User: The target is large ribosomal subunit protein bL21 from Actinomycetota.

Target sequence: MYAVIATGGKQVRVAEGQQVHVELLGLEQGASVDFTPVLVVDGDTVLATPTQLAGSKVSGRIVGSAAGPKINGFTYKRRTNQRRRYGHRQHYQVVEITSIAKG

Starting nanobody, numbered sequentially along the chain: EVQLVESGGGLVQPGGSLTLSCAASGFTVDEYRMAWYRQAPGKKRELVAGINPDLIKFYMDSVKGRFTISRDNAKNSVYLQMNSLRAEDTAVYYCARERYDEYDGSVEILSWGQGTLVTVSS

Here is the predicted structure of the unmutated complex.
Amino acid sequence: MYAVIATGGKQVRVAEGQQVHVELLGLEQGASVDFTPVLVVDGDTVLATPTQLAGSKVSGRIVGSAAGPKINGFTYKRRTNQRRRYGHRQHYQVVEITSIAKG
Amino acid sequence: EVQLVESGGGLVQPGGSLTLSCAASGFTVDEYRMAWYRQAPGKKRELVAGINPDLIKFYMDSVKGRFTISRDNAKNSVYLQMNSLRAEDTAVYYCARERYDEYDGSVEILSWGQGTLVTVSS
Repeated sequence: MYAVIATGGKQVRVAEGQQVHVELLGLEQGASVDFTPVLVVDGDTVLATPTQLAGSKVSGRIVGSAAGPKINGFTYKRRTNQRRRYGHRQHYQVVEITSIAKG
Repeated sequence: EVQLVESGGGLVQPGGSLTLSCAASGFTVDEYRMAWYRQAPGKKRELVAGINPDLIKFYMDSVKGRFTISRDNAKNSVYLQMNSLRAEDTAVYYCARERYDEYDGSVEILSWGQGTLVTVSS
């Protein structure tokens, strides 16, 4: 059984026991997180509409953090106003998927 | 202008249930992260549960499976369903409106409610 969850503007396929990267949520390690799936597939059963997905839940726990690729920013420089170029590295929280429940 | 009004607190026996409500005005609850905090006597105020605009819900470990947060956009309200209550759940519960920054993970609390007392006692 797997589900698709929407997080950070992306859709991510997840299964129980899998670790996924999610947007920073400002939560401590050990906190529980529930997502509403946009798709659940269990063998021959596919839940894809809001009515079919009602009561469905993807549960996880925050187990750590990770850094994504460095993203280069644009730094504007003028003779009188200097702003320096700097890199940005997006950080993520790591969620271990603990259960996928059908509604 | 902005108001958060909690209700639903009271005295309940261990194992009992309560539903807390947080009625909001001056903003729409689906535009902000909304959260419940609690403060027991002599302890720091701690996060209990929250809900993001995109409906991601989160809970402190000790309430997982017992508490459920929800949001009703039509009533501009947030709820906390508390089941299987224990003595250690005794606290003043506060509704909060938050801005969080997914870029650096910082959380800024913009507004607090007055609080509603929950007492779990035999």

Advisor: All structures and binding effects here are predicted rather than measured, and may be mistaken.

User: Do I56T and F58Y in CDR2 give better affinity than the starting template has?

Advisor: No, predicted affinity is far poorer. The template's I56 rests on target F35, and its F58 on target L27. Both hydrophobic contacts may suit polar replacements poorly, but the variant cannot be placed reliably.

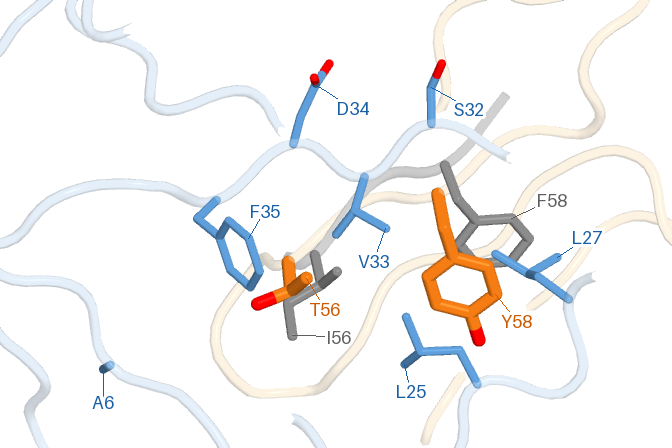
I56T and F58Y near target L27 and F35, with old side chains gray, new ones orange and target residues blue. The close-ups each come from a single predicted structure, whose polar contacts are dashed; a bond that most other predictions lack is treated as absent in the text.

User: Does the CDR3 variant E102Y with V107Y retain less affinity?

Advisor: No, it is predicted to retain about the same, so the template stays. The original residues only graze the target. In a shifted pose, Y102 meets target L24 and H88, while Y107 lies against target L25 and G26 and hydrogen-bonds to the L24 backbone. Why these additions bring no gain is unclear.

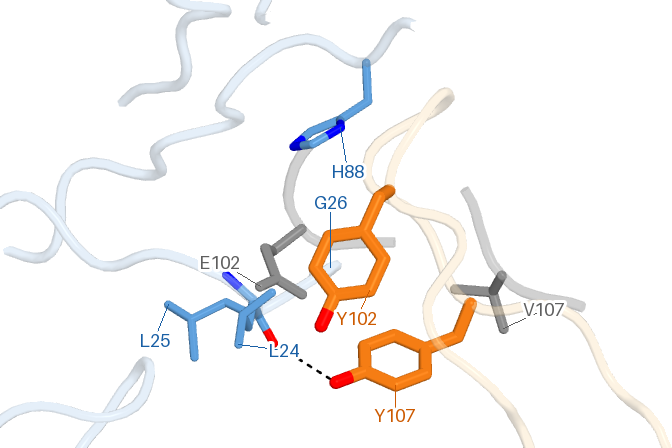
E102Y and V107Y near target L24, L25 and H88, with the old binder overlaid on the new pose.

User: Do L55G in CDR2 and E102D in CDR3 sacrifice binding strength?

Advisor: No, modelled strength is roughly preserved, and neither is adopted. Before and after, binder position 55 just brushes target D34, and 102 brushes target E23 and L24, which may explain the tolerance.

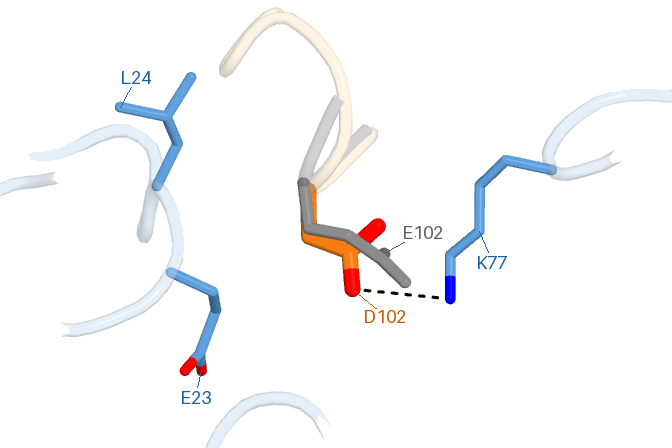
E102D near target E23 and L24.

User: Are Y103T and G105P in CDR3 likely to strengthen binding?

Advisor: No, they are predicted to weaken it. Both original residues make only glancing contact around target L24, and the variant has no dependable pose. Proline may restrict the loop, though its effect is not isolated.

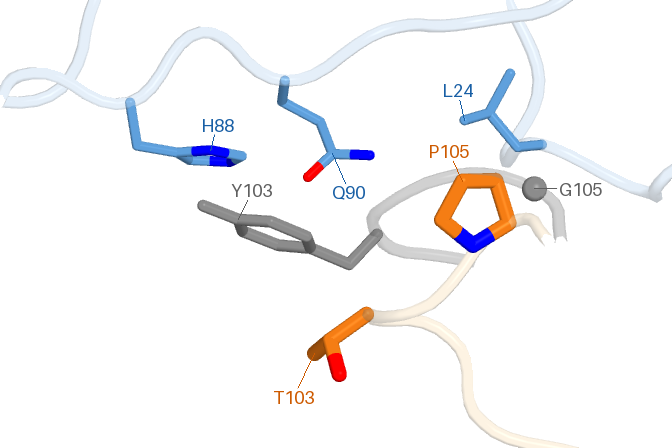
Y103T and G105P overlaid on the earlier pose, near target L24 and Q90.

User: Do K57N in CDR2 and G105A in CDR3 compromise binding?

Advisor: Yes, predicted binding suffers greatly. Binder K57 pairs with target D34 through backbone atoms, which asparagine also has. With the variant's placement uncertain, the contacts do not explain the drop.

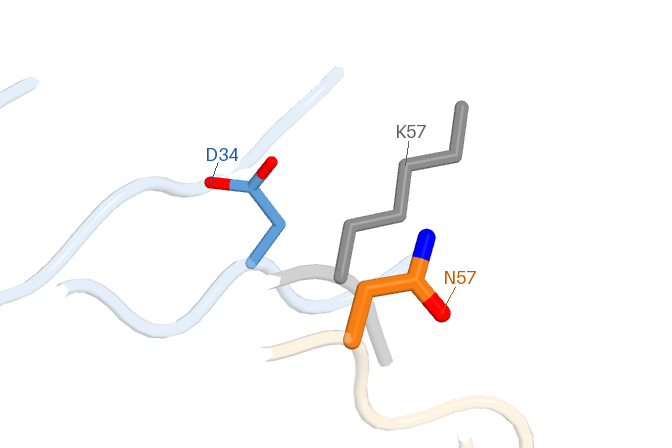
K57N beside target D34.

User: Say whether F58A in CDR2 raises binding.

Advisor: It does in the prediction, and this design becomes the template. Phenylalanine sits on target L27, whereas alanine meets target L25 in a shifted pose. Binder framework L47 now reaches target G26 and L27, and binder D54 escapes the like charge of target E23. Removing bulk appears to let the nanobody seat better.

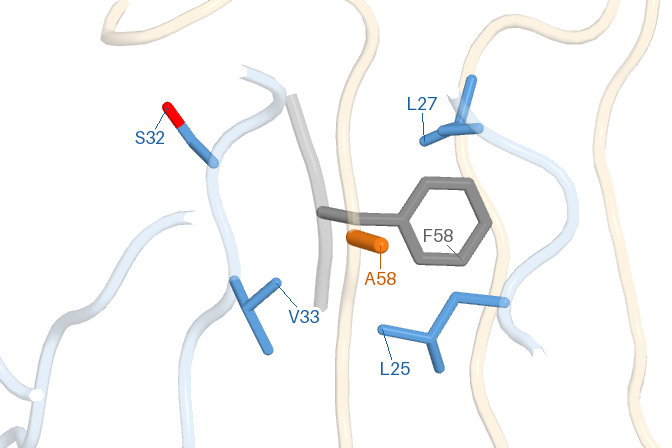
F58A near target L25, L27 and V33.

User: Do Y100R and V107I in CDR3 give better affinity than this template has?

Advisor: Yes, predicted affinity is better, and both join the template. Y100 touches target L24 and bonds to the H91 backbone. R100 instead forms a salt bridge with target E23 and a hydrogen bond to the L24 backbone. V107 has no lasting contact, while the longer I107 reaches hydrophobic target L25. Either mutation could be responsible.

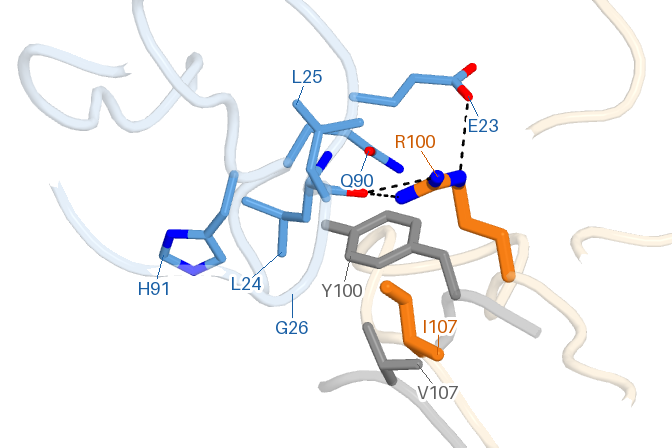
Y100R and V107I near target E23, L24, L25 and H91.

User: Does the variant with R33W in CDR1 and Y103K in CDR3 retain less affinity?

Advisor: No, it is predicted to hold more, and becomes the template. R33 bonds to the backbone of target L25. W33 lies across target E23 and L25 and hydrogen-bonds to E23, as binder N52 now does, although R100 loses its salt bridge. K103 keeps tyrosine's contact with target H88, while the backbone bond to target Q90 passes to binder G105. The gain belongs to the pair.

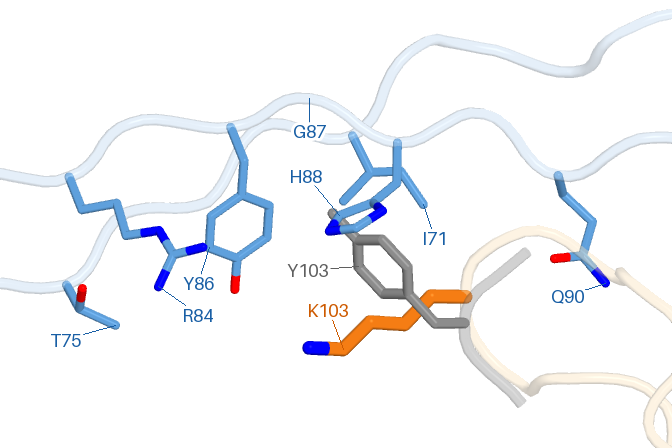
Y103K near target H88 and Q90.

User: Do I56S in CDR2 and G105F in CDR3 sacrifice binding strength?

Advisor: Yes, much of the computed strength goes, and no clear pose emerges. Serine probably cannot replace I56 against target T7 and F35, and phenylalanine may crowd the loop where G105 bonds to target Q90.

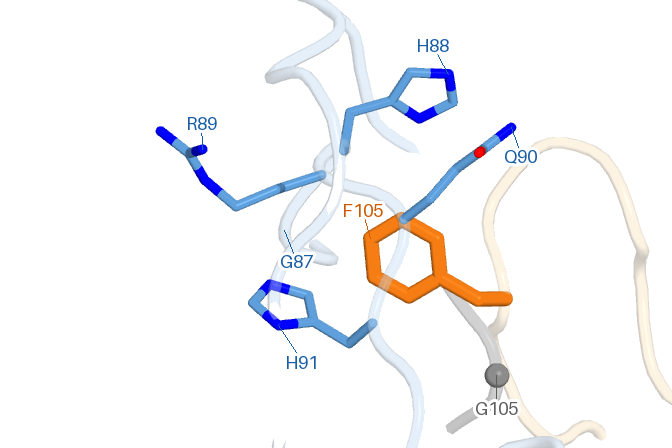
G105F near target Q90 and H91.

User: Are W33R in CDR1 and G105R in CDR3 likely to strengthen binding?

Advisor: No, they are expected to weaken it sharply. R33 regains its bond to the target L25 backbone, but binder positions 33 and 52 both lose their bonds to target E23. R105 leans on target H91 instead of bonding to Q90, and binder D104 loses its backbone pairing with H91.

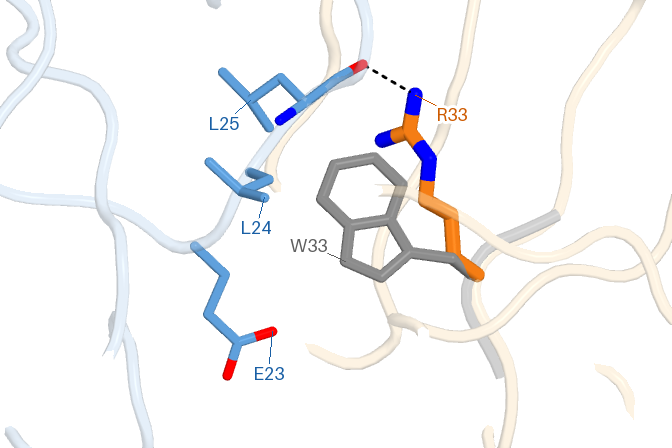
W33R near target E23 and L25.

User: Do K103T and D104S in CDR3 compromise binding relative to the template?

Advisor: Yes, modelled binding is weaker. T103 still touches target H88, but S104 loses the backbone pairing with target H91, and binder G105 lets go of target Q90. These side chains may help position the loop's backbone.

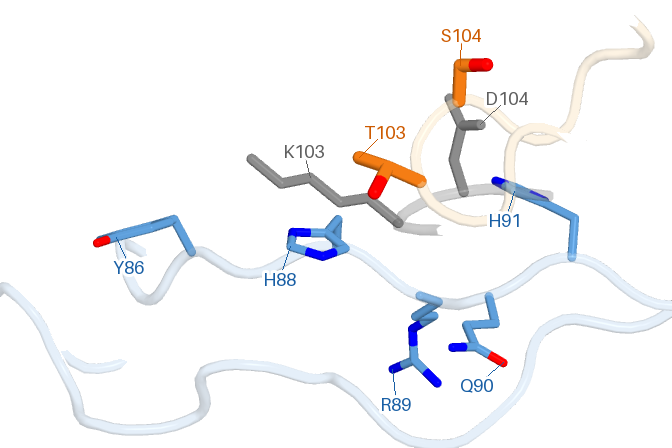
K103T and D104S near target H88, Q90 and H91.

User: Say whether R100N in CDR3 raises binding.

Advisor: It doesn't; predicted binding falls steeply. Asparagine keeps the bond to the target L24 backbone but no longer lies against target E23, and binder W33 and N52 lose their E23 bonds too. Arginine's length and charge may organize this cluster even without a salt bridge.

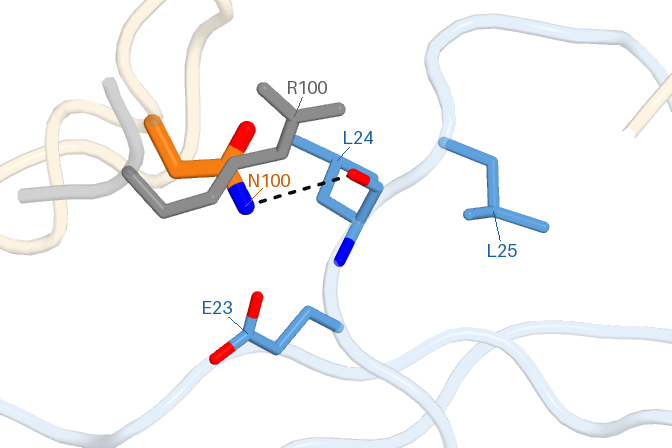
R100N near target E23 and L24.

User: Does A58L in CDR2 give better affinity than the template has?

Advisor: No, computed affinity is far poorer. Leucine adds target L27 and V33 to alanine's L25 contact, but the pose moves, separating binder W33 from target E23 and binder L47 from target G26. Extra local packing seems to cost the wider fit.

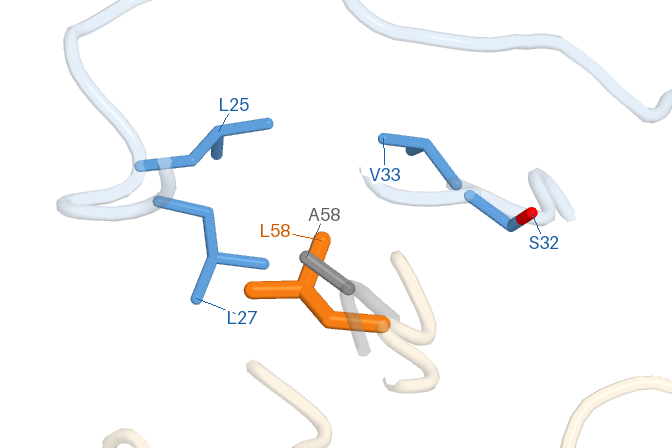
A58L near target L25, L27 and V33.

User: Does the CDR3 variant R100V with G105S retain less affinity?

Advisor: Yes, it is predicted to retain far less. The short valine loses arginine's hold on target E23 and L24. S105 touches target H91 in place of glycine's bond to Q90, and binder D104 no longer pairs with H91.

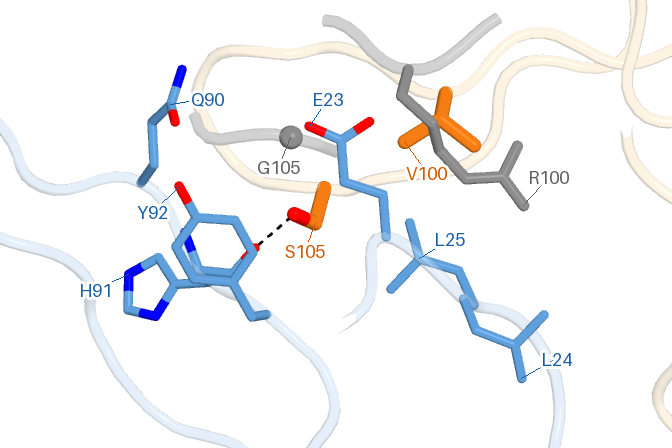
R100V and G105S near target E23, L24, Q90 and H91.

User: Do R100E and D104S in CDR3 sacrifice binding strength?

Advisor: Yes, the predicted loss is large, with no trustworthy pose. Glutamate would put a negative charge by target E23, where arginine sits, so repulsion is plausible. D104S may also disturb the pairing with target H91.

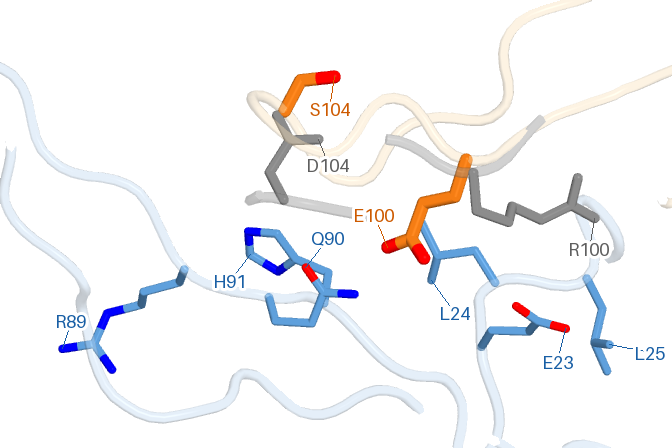
R100E and D104S overlaid on the earlier pose, near target E23 and H91.

User: Are D54F in CDR2 and D104Q in CDR3 likely to strengthen binding?

Advisor: No, they are expected to weaken it. Despite its size, F54 only skims target A6, where aspartate packs. Q104 loses the pairing with target H91, and binder G105 its bond to target Q90, echoing the K103T and D104S design.

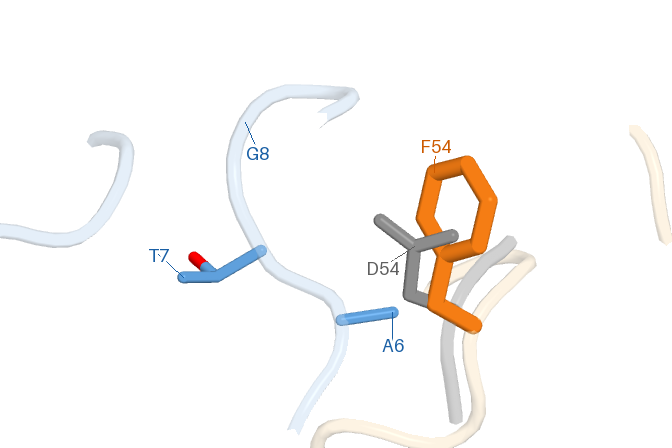
D54F near target A6, T7 and G8.

User: Does A58F in CDR2 compromise binding?

Advisor: Yes, the prediction is much worse. Alanine fits against target L25, while restoring phenylalanine leaves no reliable pose. This single reversal supports a need for little bulk here.

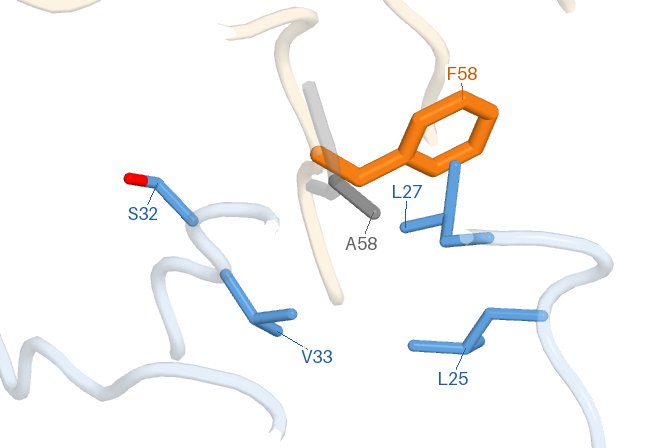
A58F near target L25 and L27.

User: Say whether A58Y in CDR2 with I107T in CDR3 raises binding.

Advisor: It doesn't; it lowers predicted binding. Y58 meets target L27 rather than L25, and the shifted pose again parts binder W33 from target E23. The template's I107 rests on target L24, while the smaller, polar T107 just grazes target G26.

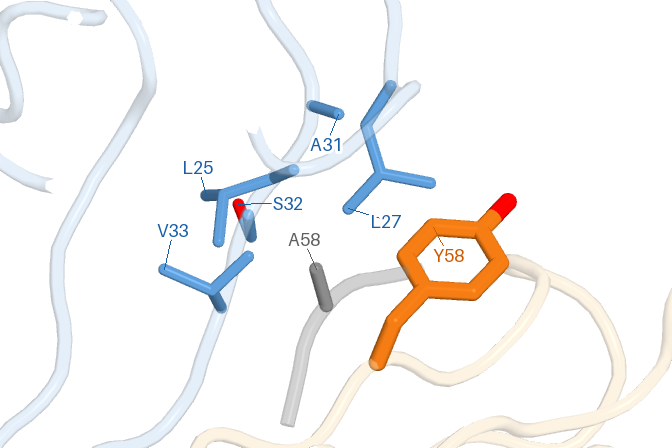
A58Y near target L25, L27 and V33.

User: Which design is best overall?

Advisor: The template carrying R33W, F58A, Y100R, Y103K and V107I. It is predicted to bind far better than the start, with a confidently modelled interface.

Its sequence: EVQLVESGGGLVQPGGSLTLSCAASGFTVDEYWMAWYRQAPGKKRELVAGINPDLIKAYMDSVKGRFTISRDNAKNSVYLQMNSLRAEDTAVYYCARERRDEKDGSIEILSWGQGTLVTVSS

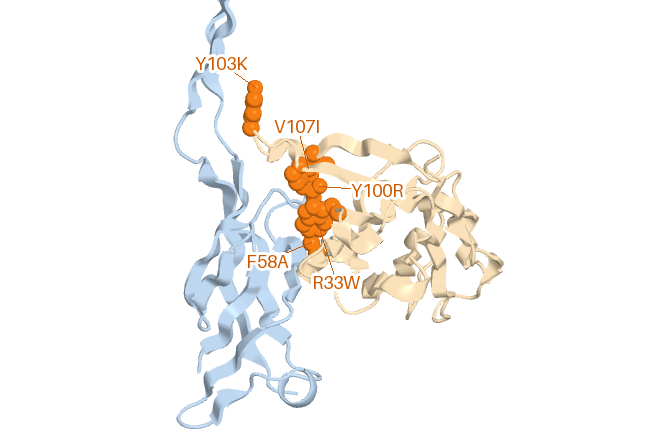
The final complex, with the target pale blue, the binder pale orange and side chains that differ from the start as orange spheres.

User: What does this target want from a binder?

Advisor: The predictions favor a close fit along target E23 to L27. The clearest evidence, from single mutations, supports a small alanine at binder position 58 and a long, positive arginine at 100. Binder W33 and N52 supply hydrogen bonds to target E23, while the binder's hydrophobic L47, I56 and I107 cover target L27, F35 and L24, respectively. The support for binder W33, K103 and I107 comes only from paired mutations.

Backbone bonds carry much of the rest: binder K57 and Y59 pair with target D34 and S32, and binder D104 and G105 hold target H91 and Q90.

The predictions disfavor bulk at binder position 58 and shorter or acidic residues at 100. They also suggest keeping binder I56, D104 and G105, since every design replacing one fares worse, though always alongside another mutation.